The binder covers a largely hydrophobic patch on the target's helices, bordered by two loops whose exposed backbone offers hydrogen bonds.

Target: MYQQTQAYLNQLSALLKKHEMWQSTPIEAHKLQSQVPFCHDTMAFDQWLQFVFIETIQQLITLEQPLPRNFAIAPMAEMFLVGKAGAEHVIALLSELDAFLGEAND

Starting minibinder: SKSLSELLREFELYILAPDLEDAMEVVEEVKRLGKKSFRKLLEFIAELLEHYYDNLEEDSREFIEEVMEYARELEEEEQ

Backbone model:
């Protein structure tokens, strides 16, 4: 389960980089201190994917902590990434991850 | 110890999952930070319901409503 989840995170990172949705520098700390869902007031959704979603799941893997059953993240990506080049590829990968995590916990 | 913002980052992920056992643990941890932090969590939850309702699983919606009801009961007990 952890190995396949890690593989999905690696693929997600690669897709974000391929489609110019990856920030190569660290995010400013105050942007993570948002008190609004998905840090909507301080960052774009692709930054939230990079700095919150990927980081949190990576930490769970590294610390061998329980992974959530799934993440219904693909619908969120669909809403926020509309019109961006490459969004359909990111959404498709997130749909695969959502399904994998739900299936693995059955 | 985790800050409020760190707990909110975890909470939003657990709500999307959903992972309501871990979401409840976040609620309890925010309560331990104090009433100001708990009030901010309730505002965060209100934003989730107002803007992201259709993106939430039904179990998450029910959980969030239960947290809001719990908060109302706490306020009544303090009067």
């Amino acid at each position: 389960m952890y190995q396949q989840t890690q593989a999905y995170l690696n693929q997600l990172s690669a897709l974000l980089k391929k489609h110019e949705m990856w920030q190569s520098t660290p995010i400013e700390a105050h942007k993570l201190q948002s008190q609004v869902p998905f840090c909507h007031d301080t960052m774009a959704f692709d930054q939230w994917l990079q700095f919150v979603f990927i980081e949190t799941i990576q930490q769970l893997i590294t610390l061998e902590q329980p992974l959530p059953r799934n993440f219904a993240i693909a619908p969120m990506a669909e809403m926020f990434l509309v019109g961006k080049a490459g969004a359909e590829h990111v959404i498709a990968l997130l749909s695969e991850l959502d399904a994998f995590l739900g299936e693995a916990n059955d | 110890s985790k800050s409020l913002s760190e707990l909110l980052r975890e909470f939003e992920l657990y709500i999307l999952a959903p992972d309501l056992e871990d979401a409840m643990e976040v609620v309890e941890e925010v309560k331990r930070l104090g009433k100001k932090s708990f009030r901010k969590l309730l505002e965060f939850i209100a934003e989730l319901l107002e803007h992201y309702y259709d993106n939430l699983e039904e179990d998450s919606r029910e959980f969030i409503e239960e947290v809001m009801e719990y908060a109302r009961e706490l306020e009544e007990e303090e009067q």

Binder helix 1 crosses target F38, W48, V52, T56 and F71. Helix 3 runs from target Q35 and P37 to M76, M79 and F80. All structures here are predictions, and designs are ranked by a computational score, not by experiment. In close-ups, old side chains are gray, new ones orange and target residues blue.

## Trial 1: L16Y, D19Y, E57F

Binder L16 packed on target F38 and M76 and shared a backbone hydrogen bond with A72; binder D19 and E57 touched little. The variant ranked worse. Y19 reached target P66 and L67, but Y16 lost the A72 bond, and binder R9 and E12 each lost a hydrogen bond. The added bulk may have displaced helix 1.

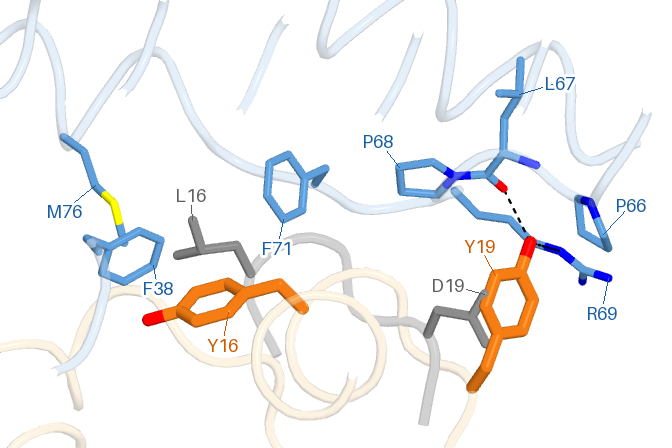
Binder L16Y and D19Y. The close-ups each come from a single predicted structure, whose polar contacts are dashed; only those that persist from model to model count as bonds in the text.

## Trial 2: L13F, F44S, N55F

Binder L13 sat against target W48, T56 and F71, F44 covered target Q35 through P37, and N55 touched target M76. This ranked far worse, with no confident pose. Crowding at position 13 and losing the ring at 44 are both plausible causes.

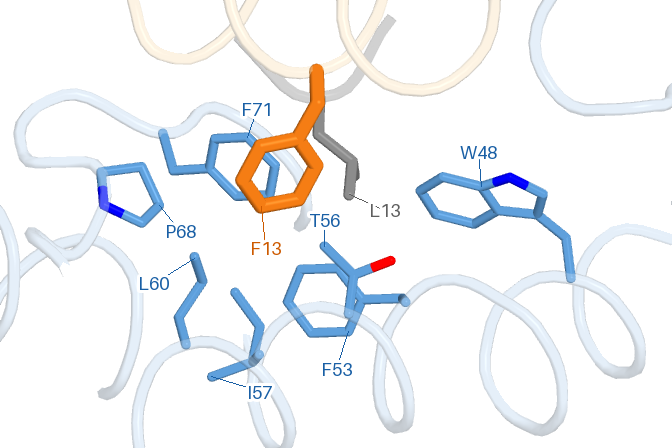
Binder L13F.

## Trial 3: E12Q, L16A, F44Y

Binder E12 hydrogen-bonded to target W48 and the F38 backbone, while L16 and F44 packed on the F38 loop. The result ranked worse. Y44 kept its contacts, but Q12 and A16 left target F38 for F71, and binder R9 lost two backbone bonds, suggesting that helix 1 slid.

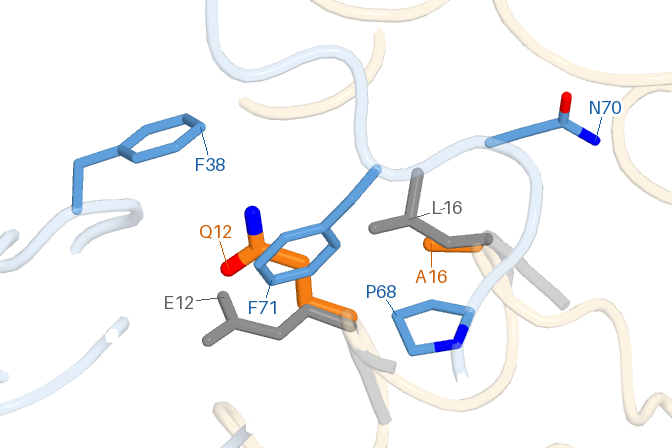
L16A and E12Q, with the old binder laid onto the new pose.

## Trial 4: R9Y, L16F, P18Y

Binder R9 hydrogen-bonded to the backbone of target L32, S34 and V36; L16 packed on target F38, and P18 grazed target R69 and N70. The variant ranked far worse and had no confident pose. Tyrosine cannot reproduce arginine's several hydrogen bonds, a likely cost, though the other rings may also interfere.

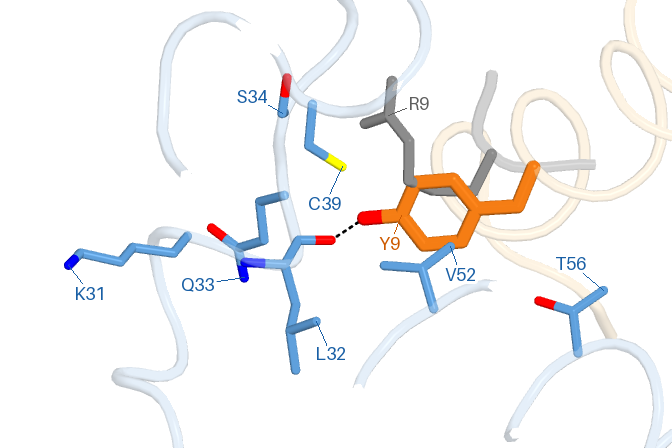
Binder R9Y.

## Trial 5: A17Q, L48Y, Y52S

Binder A17 touched target F71, L48 met target P37 and F38, and Y52 spanned those two plus M76, M79 and F80. This ranked worse. Q17 bonded to the backbone of target P66 and R69, and Y48 kept its partners, but S52 barely reached the target. Losing the ring's broad coverage probably outweighed the gains.

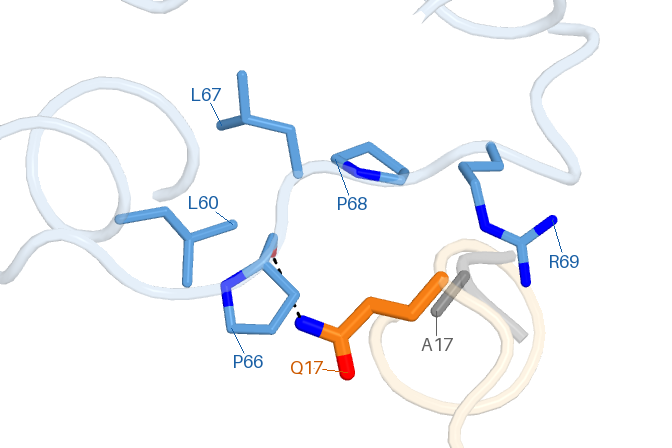
A17Q, with the old binder laid onto the new pose.

## Trial 6: L8V, R9G, L13Y

Binder L8 rested on target Q35, R9 held the neighboring backbone, and L13 packed by target W48. The design ranked far worse, without a confident pose. Glycine removes arginine's bonding group and tends to destabilize helices, while tyrosine may be too large for position 13.

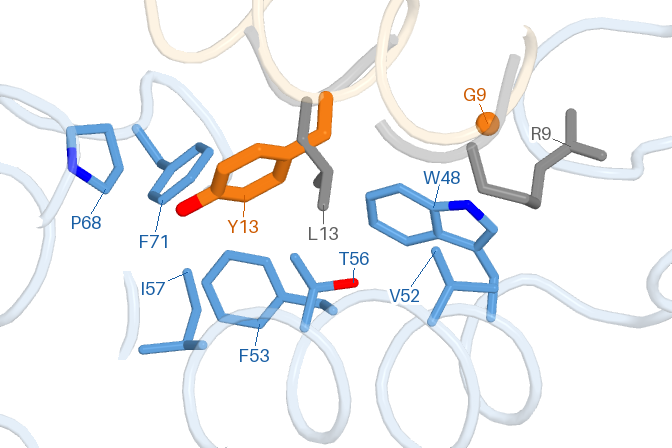
R9G and L13Y, with the variant laid onto the earlier pose.

## Trial 7: S5A, E12D, K40G

Binder S5 touched target Q33, E12 bridged target F38 and W48, and K40 hydrogen-bonded to target Q35. This ranked far worse. No confident pose emerged; aspartate may be too short for the bridge, and glycine may weaken helix 3.

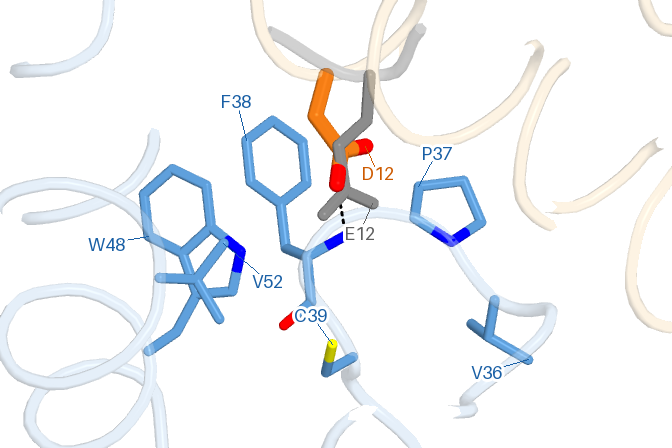
Binder E12D.

## Trial 8: L13I, F44H, N55Y

Binder L13, F44 and N55 packed around target W48, P37 and M76, respectively. The variant ranked far worse. I13 kept leucine's partners and Y55 added target P75 and M79. H44 bonded to the target Q35 backbone but stopped packing on Q35 and V36, and binder K40 lost its hydrogen bond. Poorer coverage of that loop is the likeliest cost.

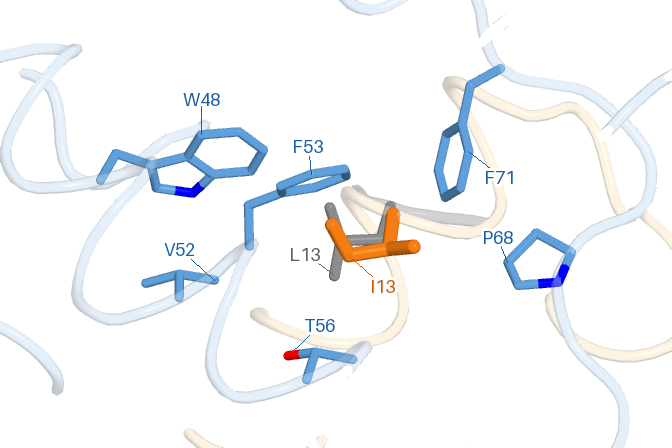
Binder L13I.

## Trial 9: L16P, E47D, Y52F

Binder L16 shared a backbone bond with target A72, E47 touched target P37, and Y52 covered target F38 and nearby methionines. This ranked far worse, with no confident pose. Proline, which lacks a backbone NH, may distort the end of helix 1, although its effect is not isolated.

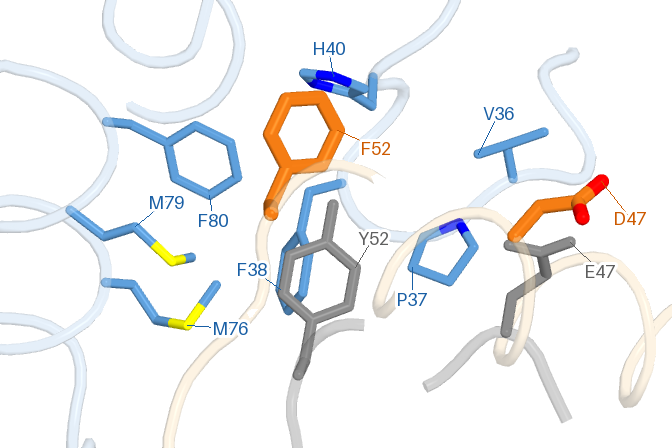
Y52F and E47D, with the variant laid onto the earlier pose.

## Trial 10: K35R, K40R, F44H

Binder K35 had no steady contact, while K40 and F44 both engaged target Q35. The result ranked far worse and lacked a confident pose. Both arginines preserve charge, so suspicion again falls on the smaller, more polar histidine at 44.

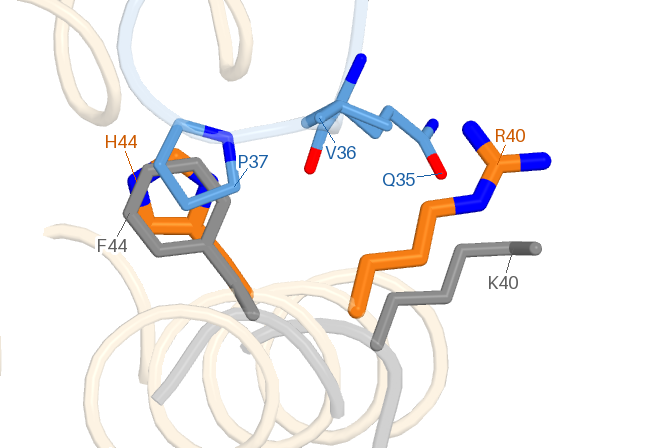
Binder F44H and K40R.

## Trial 11: E12T, L13I, E78N

Binder E12 bonded to target F38 and W48, L13 packed alongside, and E78 made no steady contact. This ranked worse. I13 traded target F71 for F53, while T12 merely packed on target F38. Binder R9 and K40 also lost hydrogen bonds, suggesting that the glutamate supports a wider network.

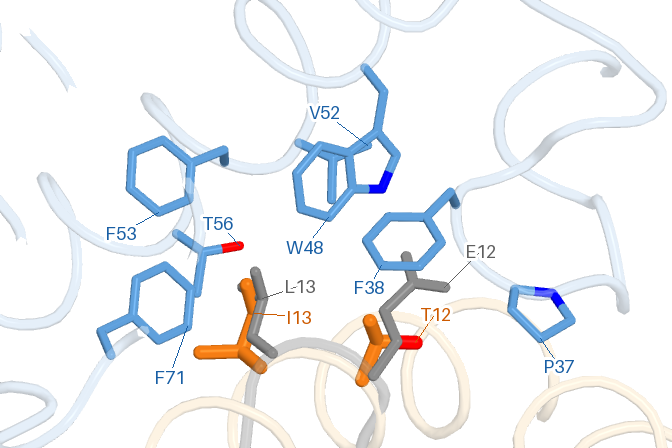
Binder L13I and E12T.

## Trial 12: L13E, L16V, E47D

Binder L13 and L16 covered target W48, F71 and F38, and E47 lay on target P37. The variant ranked far worse, with no confident pose. Burying a charge at 13 is probably costly, and the two shortened side chains may pack less well.

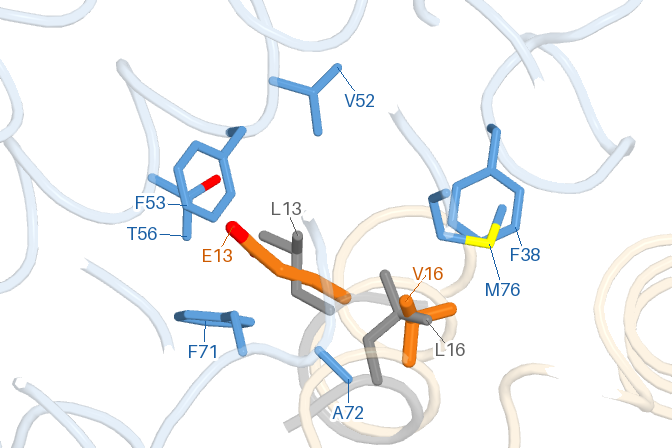
L16V and L13E, with the variant laid onto the earlier pose.

## Trial 13: E12T, L33K, F38M

Of these three binder residues, only E12 steadily touched the target. The design ranked worse. T12 kept only its packing on target F38, and binder R9 and K40 lost the same bonds as in trial 11. That repetition implicates threonine, which is short and uncharged.

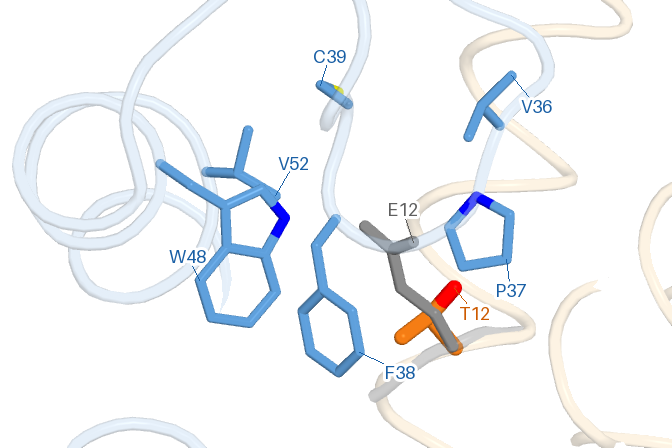
Binder E12T.

## Trial 14: L13I, E57Q, R61Q

Binder L13 packed on target W48, T56 and F71, E57 grazed target A72, and R61 had no steady contact. This ranked better, becoming the new best. I13 exchanged target F71 for F53, while Q57 hydrogen-bonded to target N70's backbone and side chain and packed on A72. Either change could help, here with binder E12 and F44 intact.

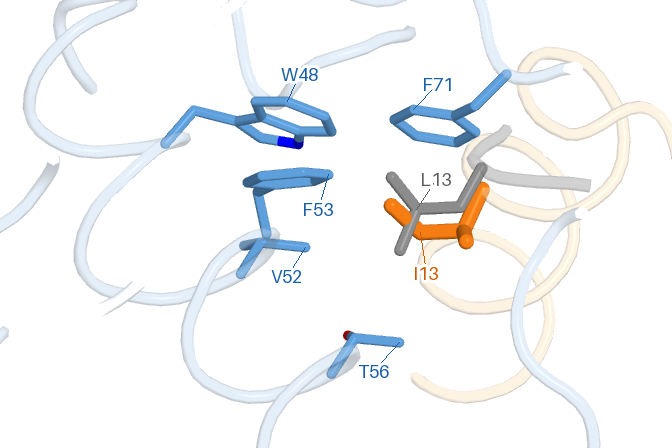
Binder L13I.

## Trial 15: L16E, A17I, E47N

In the new best, binder L16 and A17 covered target F38, P68 and F71 and made backbone bonds to A72 and F71; binder E47 touched target P37. The variant ranked far worse. N47 kept its contact, but E16 retained only target F71 and I17 barely touched anything. Charge and bulk probably unseated this end of helix 1.

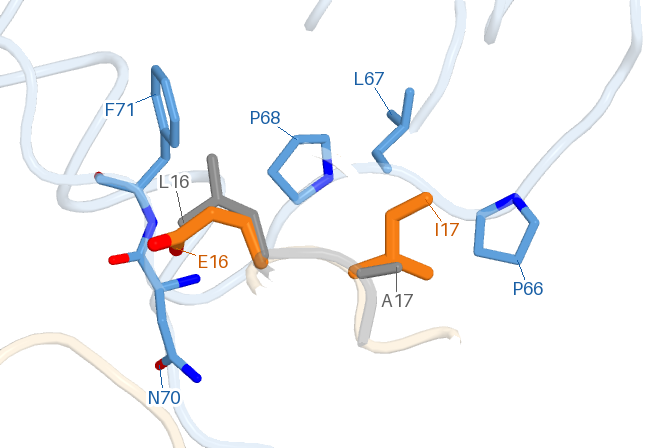
L16E and A17I, with the old binder laid onto the new pose.

## Trial 16: E12I, I13V, E47N

Binder E12 bridged target F38 and W48, I13 packed on target W48, F53 and T56, and E47 met target P37. This ranked far worse, without a confident pose. Isoleucine cannot supply glutamate's hydrogen bonds, and valine may underfill the neighboring site.

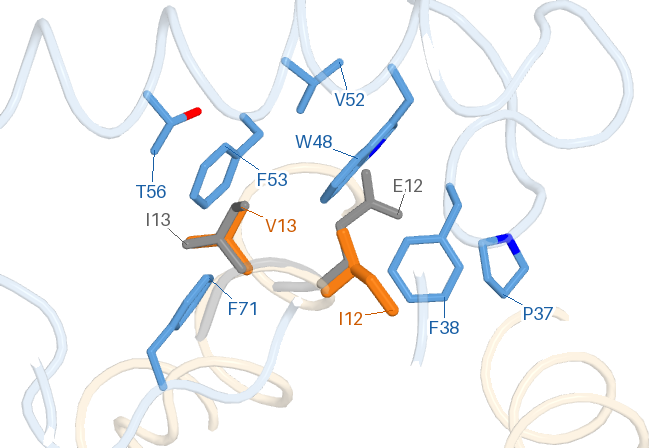
I13V and E12I, with the variant laid onto the earlier pose.

## Trial 17: E12Q, H51D, N55Y

Binder E12 held its two hydrogen bonds, H51 grazed target M79, and N55 contacted target P75, M76 and M79. The result ranked far worse. Y55 packed on those same three. Q12 kept the bond to target F38 but not W48, and binder R9 lost two backbone bonds. The disrupted network may be responsible, though D51 could contribute.

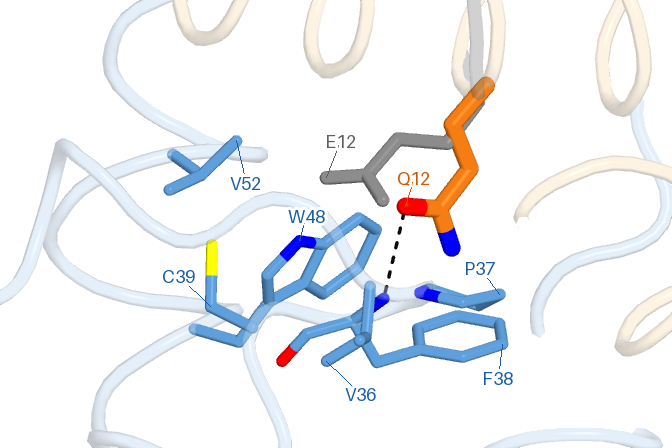
Binder E12Q.

## Trial 18: P18A, N55Y, E73K

Binder P18 packed on target N70, N55 bonded to the target P75 backbone beside M76 and M79, and binder E73 had no steady contact. This ranked better. Y55 replaced the hydrogen bond with packing across all three residues, A18 barely touched target N70, and binder L16 gained target W48. An aromatic ring plausibly suits the proline and methionine surface, but no edit is isolated.

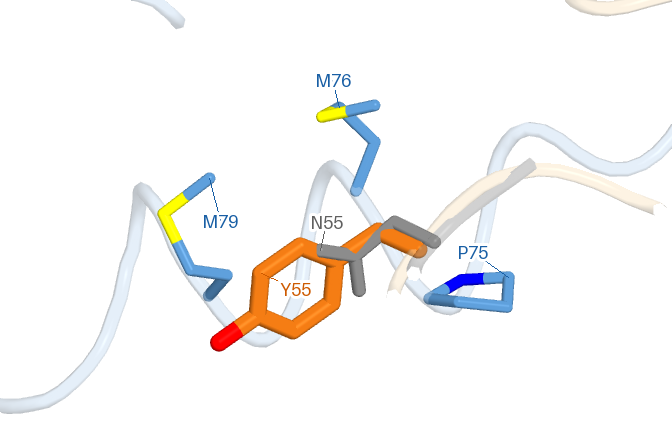
Binder N55Y.

## What the predictions favor

The design from trial 18 is the overall best, ranking far above the start with a confident predicted interface. It carries L13I, P18A, N55Y, E57Q, R61Q and E73K.

Final minibinder: SKSLSELLREFEIYILAADLEDAMEVVEEVKRLGKKSFRKLLEFIAELLEHYYDYLQEDSQEFIEEVMEYARKLEEEEQ

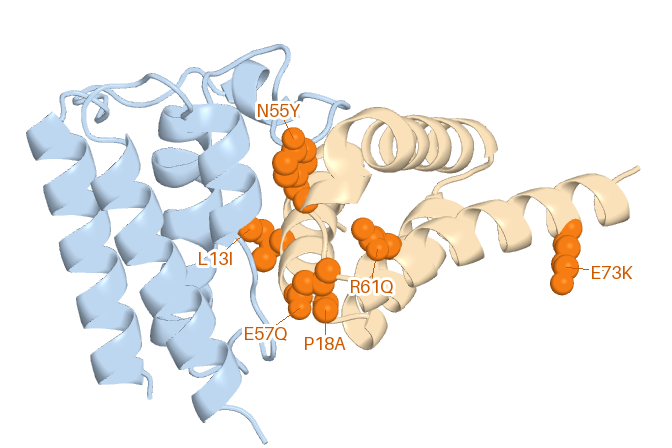
The final complex, with the target pale blue, the binder pale orange and side chains that differ from the start as orange spheres.

The predictions favor arginine at binder position 9 and glutamate at 12, which together hold the target backbone between L32 and F38. Around them, they favor medium aliphatic side chains at 13 and 16, a small residue at 17, and F44, L48 and Y52 to cover target Q35 through F38. At the edges, the best design places tyrosine at 55 against the target's methionines and glutamine at 57 against target N70.

Every variant replacing binder R9, E12, L16, F44 or Y52 ranked lower, though always alongside other edits. The rankings also argue against charges or aromatic rings at 13 and 16, and against glycine or proline in the contacting helices. I13 and Y55 appeared in higher-ranked designs only when E12 and F44 were both retained.